# Minibinder designs against a prophage protein

Target, a prophage protein (possibly one domain of it): MEKKVIIGGKEVRLVSSGATPIFYKNAFKADFFEDFGEIMEIADTASKAKKGQEMKALLPMFKSGQIAKLYNFMWVYAKNADQSIKPLDEWIESFDEFPLFDFLQELMDLMMSSITTKKG

Starting binder: SEMERLVSQLFEVLRRVRALKEELREAEEDADATREIRARLKQAFTRQFYLAIKLAEDPEFQKELAQ

Predicted starting complex, target first:
Amino acid sequence: MEKKVIIGGKEVRLVSSGATPIFYKNAFKADFFEDFGEIMEIADTASKAKKGQEMKALLPMFKSGQIAKLYNFMWVYAKNADQSIKPLDEWIESFDEFPLFDFLQELMDLMMSSITTKKG
Amino acid sequence: SEMERLVSQLFEVLRRVRALKEELREAEEDADATREIRARLKQAFTRQFYLAIKLAEDPEFQKELAQ
């Protein structure tokens, strides 16, 4: 699957492929599917909080850096499309601004294409 | 407060994501239902992360994180 987004006025291609886990491991020294699973399971753990305990239940997801992993996924899809891009930190800094909010839909499209129901 | 509003909205969407995941599991081999539930789930995930990013930018919430 391929998407195109405008980031800081620049067109960026995003590609998901069978190579995605390899690029992710090489760049972040982490397992793509493990990180993917953790970020997609946030609702399962946080939604169990009692009334009045919502804030306390949310803090770990922000302190653990799980939301920041969305930048890892953006980068790995961009790396898949253009293998010449810089490492994450330098790549982000190359844009005048990096408004993750503006392209969340495209990011979710790519991430959701990896979710399968073949095992039910 | 803005923080309290965002926390409330984020929890609402987190519960919706969990419910949609359950609906998807229950749809079994119904291809039309599965396609519709996946579309709703994608929109709910998008809203979930939108609210999470807005909350992370909230000054009051940043103060809570620093504790």

Every structure and binding effect described here was predicted by computation rather than measured.

1. As far as binding the target went, Ala52→Arg + Phe61→Ser was predicted to be strongly detrimental relative to the starting binder. Binder Ala52, on helix 2, had rested against target Phe62 and Ile67, and binder Phe61, on helix 3, against target Met55, Leu59 and Phe62. The variant could not be placed reliably. A long, charged side chain and the loss of an aromatic ring could each have suited this nonpolar patch poorly. The starting binder remained the incumbent, the best design so far.

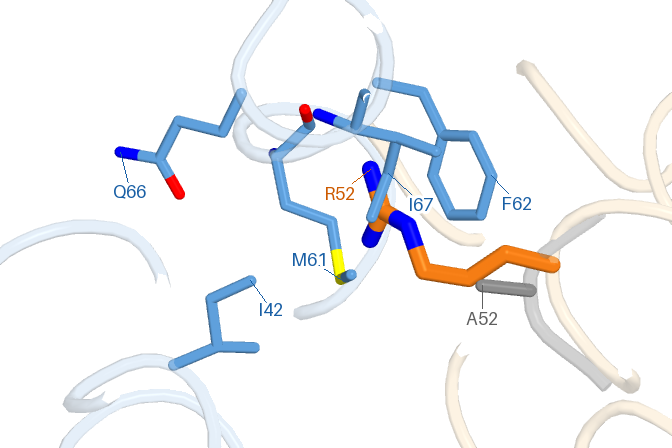
Ala52→Arg laid onto the earlier design's pose, with the old side chain gray, the new one orange and target residues, including Met61, Phe62 and Ile67, blue. Each close-up shows one of several predicted models, with close polar atoms joined by dashes; the discussion ignores those that don't recur across predictions.

2. For Val17→Ile, predicted affinity was essentially flat. This helix 1 position touched target Ala43 with either side chain, so the extra carbon found no new partner. Binder Arg38 gained a hydrogen bond to the backbone of target Met112, without evident benefit. The incumbent stayed.

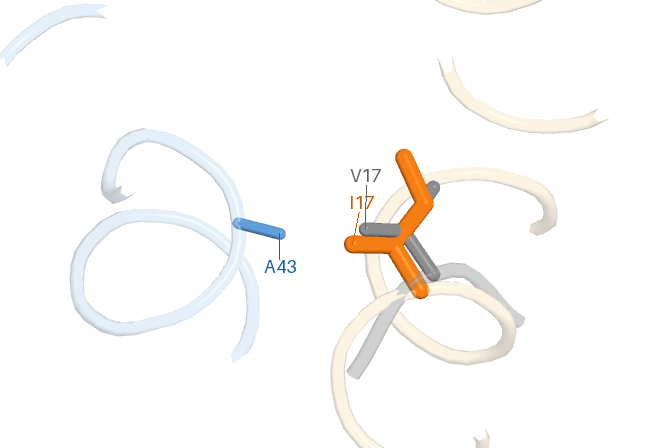
Val17→Ile beside target Ala43.

3. Here Leu55→Arg + Phe61→Ser sharply lowered predicted binding. Both original binder residues had leaned on target Phe62, and binder Phe61 had also reached target Met55 and Leu59. No dependable bound structure emerged. Putting polar side chains around the target's aromatic ring was a plausible cause, though the cost could not be divided between the replacements. Neither was kept.

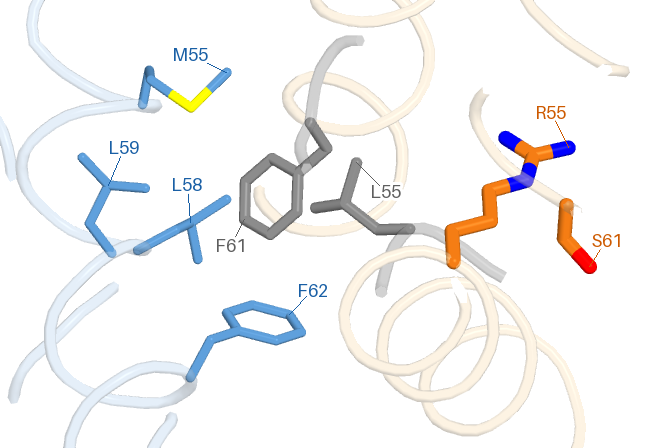
Leu55→Arg + Phe61→Ser laid onto the earlier design's pose, with target Met55, Leu58, Leu59 and Phe62.

4. In terms of binding, Gln48→Trp + Ala52→Phe was predicted to be detrimental. On binder helix 2, Gln48 had only grazed target Ile39, Ile42 and Ala43, while Ala52 had met target Phe62 and Ile67. The variant's placement was uncertain. Two large rings a helical turn apart may have crowded the interface, despite the nonpolar surroundings. The incumbent was unchanged.

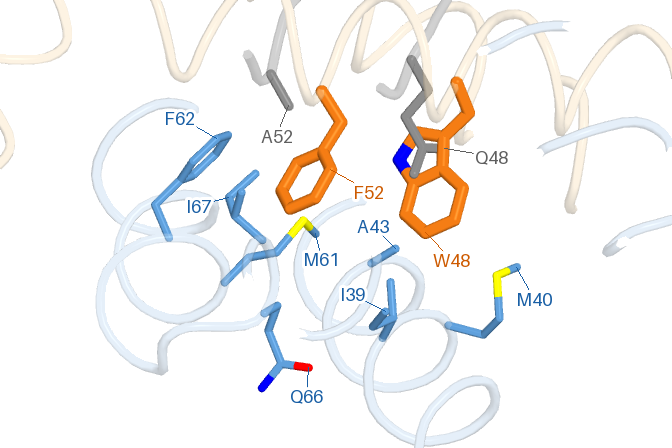
Gln48→Trp + Ala52→Phe among target residues including Ile39, Ala43, Phe62 and Ile67.

5. With Phe11→Val + Leu14→Ala, predicted affinity went up. On binder helix 1, Phe11 had contacted target Ala46, Ser47, Ala49, Glu54 and Leu58, of which valine kept Glu54 and Leu58. Binder position 14 shifted from target Ala43 to Ala46 and Ser47. Binder Arg15 now met target Ser47 and hydrogen-bonded to the Ala49 backbone, although other contacts were lost, including the salt bridge from binder Lys21 to target Asp44. The smaller side chains may together have let the helix settle more comfortably. This design became the incumbent.

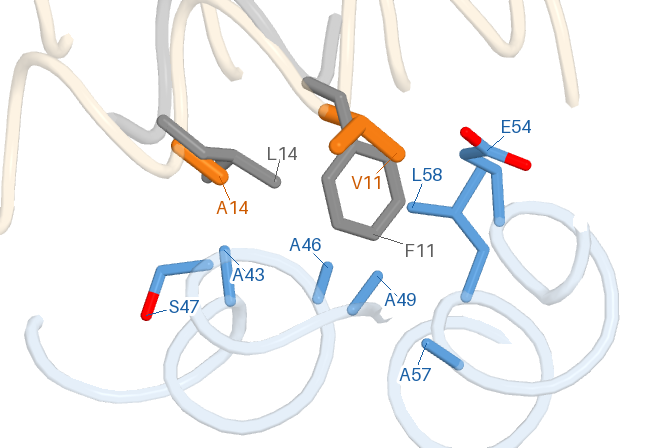
Phe11→Val + Leu14→Ala with target residues including Ala46, Ser47, Glu54 and Leu58.

6. Leu10→Val + Phe49→Ile greatly weakened modelled binding. Binder Leu10 had lain against target Leu58, Met61 and Phe62, and binder Phe49 had sat among target Ile39, Ile42, Leu70, Leu104 and Met108. There was no trustworthy pose from which to read new contacts. Both replacements were still hydrophobic, but smaller and branched near the backbone, so they may have filled these sites poorly. Both were dropped.

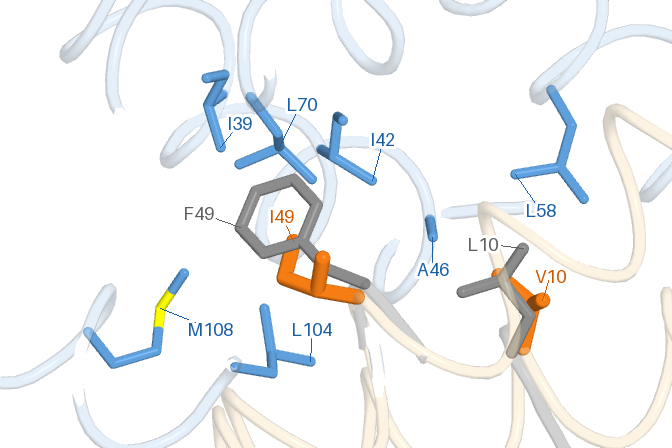
Leu10→Val + Phe49→Ile with target residues including Ile39, Ile42, Leu58 and Leu70.

7. As for binding, Ala14→Thr + Arg15→Pro was predicted to be highly detrimental. Binder Ala14 had fitted against target Ala46 and Ser47, and binder Arg15 had touched target Ser47 and bonded to the Ala49 backbone. The complex could not be modelled with confidence. Proline tends to disrupt helices and cannot donate a hydrogen bond, making it a likely culprit, but the bulkier threonine may also have contributed. The incumbent stood.

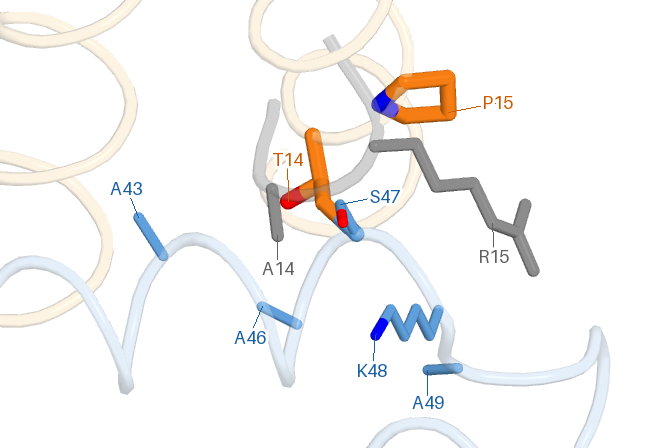
Ala14→Thr + Arg15→Pro near target Ala43, Ala46, Ser47, Lys48 and Ala49.

8. For Thr46→Val + Lys63→Ala, computed affinity was up. On binder helix 2, Val46 kept threonine's contacts with target Leu104 and Gln105 and added Met108. Binder Gln43 gained a hydrogen bond to target Gln105, while binder Glu64 lost touch with target Met55. Binder position 63 had no consistent target contact before or after. Exchanging a hydroxyl for a methyl beside nonpolar residues seemed the likelier explanation, but neither replacement was tested alone. Both passed into the new incumbent.

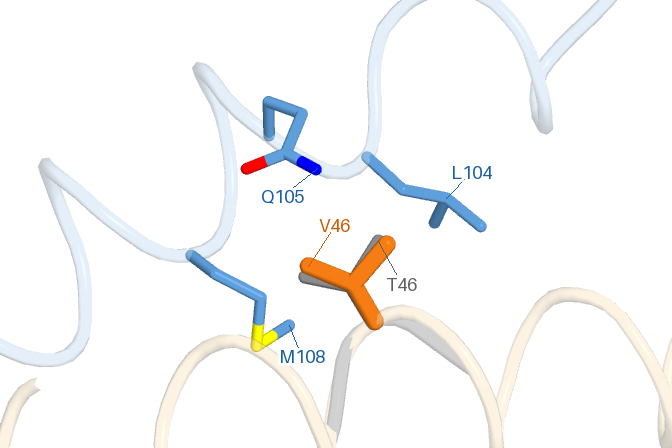
Thr46→Val beside target Leu104, Gln105 and Met108.

9. Here Phe49→Lys + Ala52→Glu reduced predicted binding by a wide margin. Binder Phe49 had occupied the hydrophobic pocket around target Ile39, Leu70 and Leu104, and binder Ala52 had adjoined target Phe62. No reliable arrangement was found for the variant. Burying charges is costly because they must shed water, which probably mattered at one or both sites. The incumbent was retained.

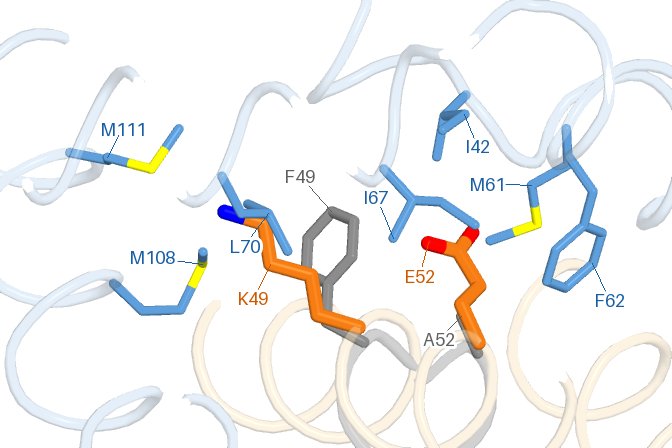
Phe49→Lys + Ala52→Glu laid onto the earlier design's pose, with target residues including Ile42, Phe62, Leu70 and Met108.

10. As far as binding went, Phe61→Ala was predicted to be severely detrimental. The binder's ring had covered target Met55 and Phe62, whereas alanine only brushed Met55. Binder Leu10 also lost target Phe62, and binder Val11 lost target Leu58. Gains elsewhere, including a salt bridge from binder Arg18 to target Asp44, did not compensate. This lone replacement suggested that the ring anchored helix 3, and that its loss could have been enough to explain designs 1 and 3. The incumbent kept Phe61.

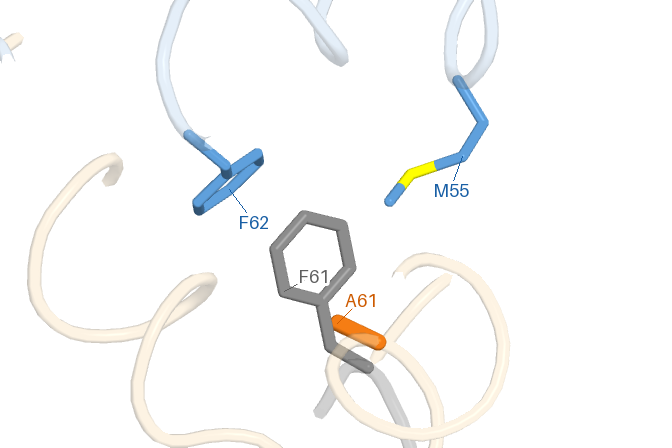
Phe61→Ala with target Met55 and Phe62.

11. With Phe45→Tyr + Ala52→Asn, expected affinity was down steeply. Binder Phe45 had nestled among target Met40, Met108 and Met112, and tyrosine lost Met112. Binder Asn52 kept target Phe62 and added Ile67, while binder Lys21 lost its hydrogen bond to the backbone of target Met40. Each replacement brought a polar group into nonpolar surroundings, so either could have been responsible. Neither was carried forward.

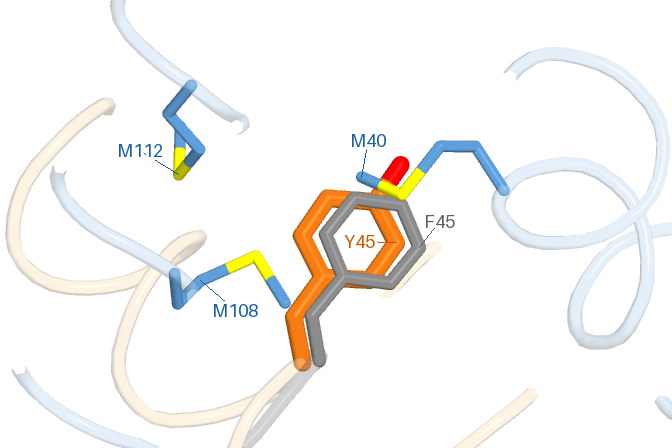
Phe45→Tyr among target Met40, Met108 and Met112.

12. Val7→Ile + Gln48→Met kept predicted binding roughly steady. On binder helix 1, Ile7 met target Glu54, Met55 and Leu58, just as valine had. Binder position 48 traded target Met61 for Ile42 and Ala43. Elsewhere, helix 1 gained contact with target Ala43, but binder Leu10 lost target Met61 and binder Val11 lost target Leu58. The packing appeared to have been redistributed with little net gain, and the incumbent stayed.

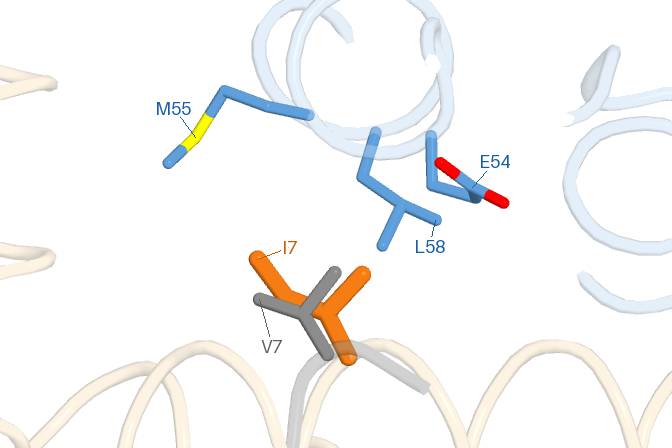
Val7→Ile beside target Glu54, Met55 and Leu58.

13. Where binding was concerned, Leu10→Val + Phe49→Trp was predicted to be very detrimental. Binder Val10 held on to target Leu58 but gave up Met61 and Phe62. Binder Trp49 retained all of phenylalanine's partners and added target Met61 and Ile67, so wider contact did not ensure a better design. The larger ring may have strained the fit, or the shortened side chain at position 10, shared with design 6, may have left a gap. The pair was discarded.

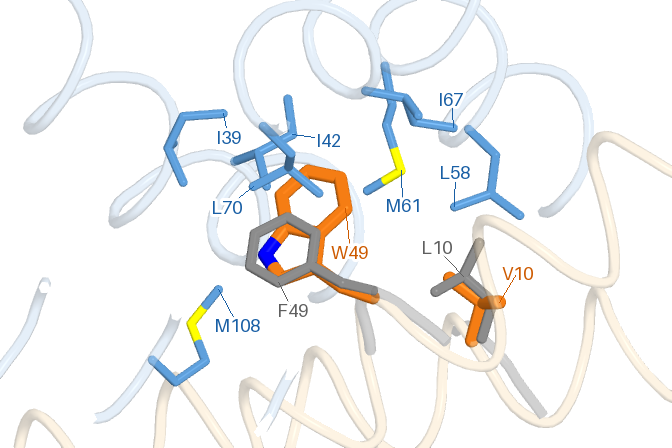
Leu10→Val + Phe49→Trp with target residues including Leu58, Met61, Ile67 and Leu70.

14. For Lys21→Tyr, modelled affinity was far down. On binder helix 1, Lys21 had hydrogen-bonded to the backbone of target Met40, whereas tyrosine merely rested against that residue. Among other shifts, binder Leu10 lost target Met61 and binder Phe49 lost target Ile42. The site seemed to suit a flexible, positively charged hydrogen-bond donor, perhaps helped by the target's nearby acidic Glu41 and Asp44. The incumbent kept its lysine.

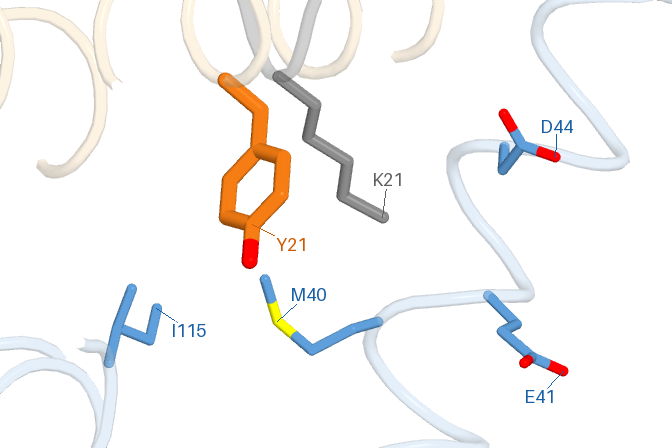
Lys21→Tyr with target Met40, Glu41, Asp44 and Ile115.

15. Here Ile53→Leu raised predicted binding. Both side chains, on binder helix 2, contacted target Leu100, Phe101 and Leu104, and the neighboring binder Lys54 newly reached target Phe101. The contacts explained little beyond that. Leucine generally favors helices more than isoleucine and branches farther from the backbone, which may have improved the fit. This design became the incumbent.

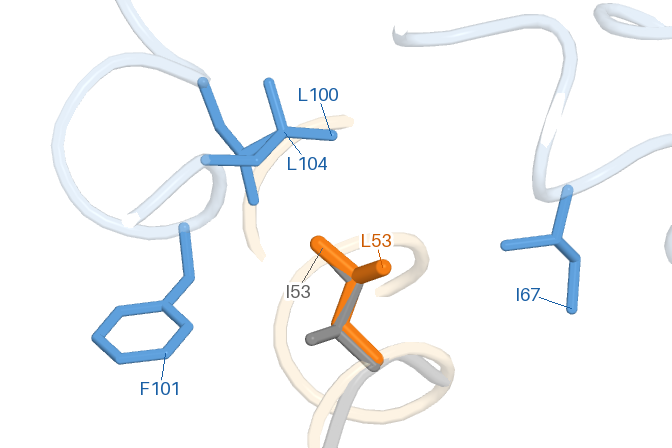
Ile53→Leu with target Ile67, Leu100, Phe101 and Leu104.

16. As far as binding the target went, Lys42→Glu + Gln48→Met was predicted to be detrimental. Binder Lys42, on helix 2, had formed a salt bridge with target Asp109. Glutamate kept the packing against target Met108, Asp109 and Met112 and hydrogen-bonded to Gln105 and the Asp109 backbone, but set a negative charge beside that aspartate. Binder Met48 pressed on target Ile42 and Ala43, which glutamine had only skimmed. Since Gln48→Met had been tolerated in design 12, the charge reversal was the likelier cause, though it was never isolated. The incumbent held.

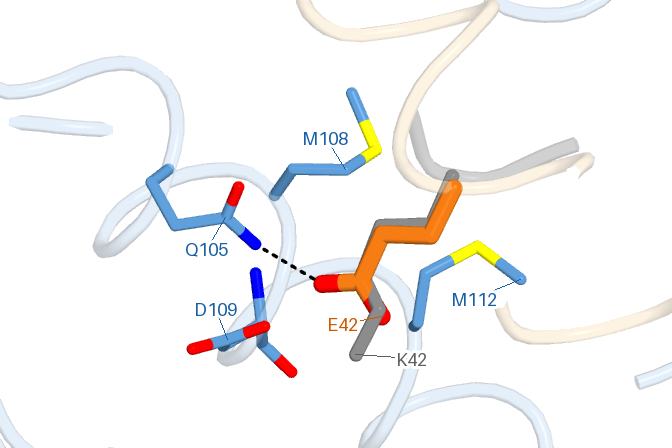
Lys42→Glu with target Gln105, Met108, Asp109 and Met112.

The best design overall was design 15, carrying Phe11→Val + Leu14→Ala + Thr46→Val + Ile53→Leu + Lys63→Ala. It was predicted to bind far better than the starting binder, and its interface was modelled with confidence.

Final binder: SEMERLVSQLVEVARRVRALKEELREAEEDADATREIRARLKQAFVRQFYLALKLAEDPEFQAELAQ

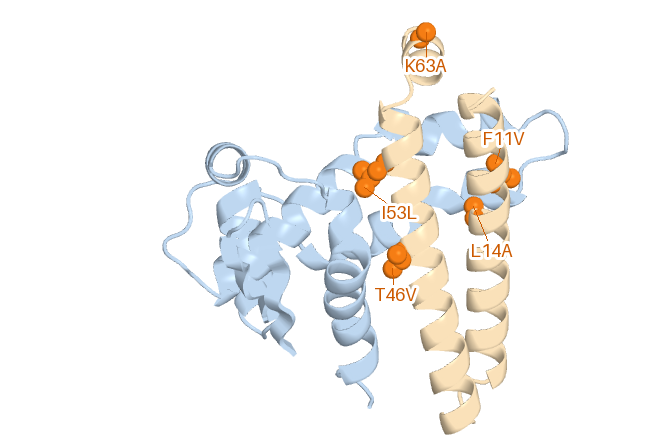
The whole final complex, with the target pale blue, the binder pale orange and the side chains that differ from the start as orange spheres.

Taken together, the predictions favored a hydrophobic face with closely matched side-chain sizes. Binder Phe61, against target Met55 and Phe62, was the best-supported anchor, and binder Leu10, Ala52 and Leu55 also surrounded target Phe62. Along binder helix 2, the favored set was Phe45 among the target's methionines, Phe49 in its aliphatic pocket, nonpolar Val46 by target Met108, and Leu53 by target Leu100, Phe101 and Leu104. On helix 1, the smaller pair Val11 and Ala14 was preferred. Around this face, the predictions favored basic binder residues with polar partners: Arg15 and Lys21 bonding to the target backbone, and Lys42 opposite target Asp109.

The predictions argued against removing the ring at binder position 61 or exchanging Lys21 for tyrosine. With less certainty, because the replacements came in pairs, they also disfavored polar or charged groups at binder positions 45, 49, 52 and 55, bulky rings at 48 and 52, a shorter side chain at 10, resizing Phe49, proline in helix 1 and an acid at 42.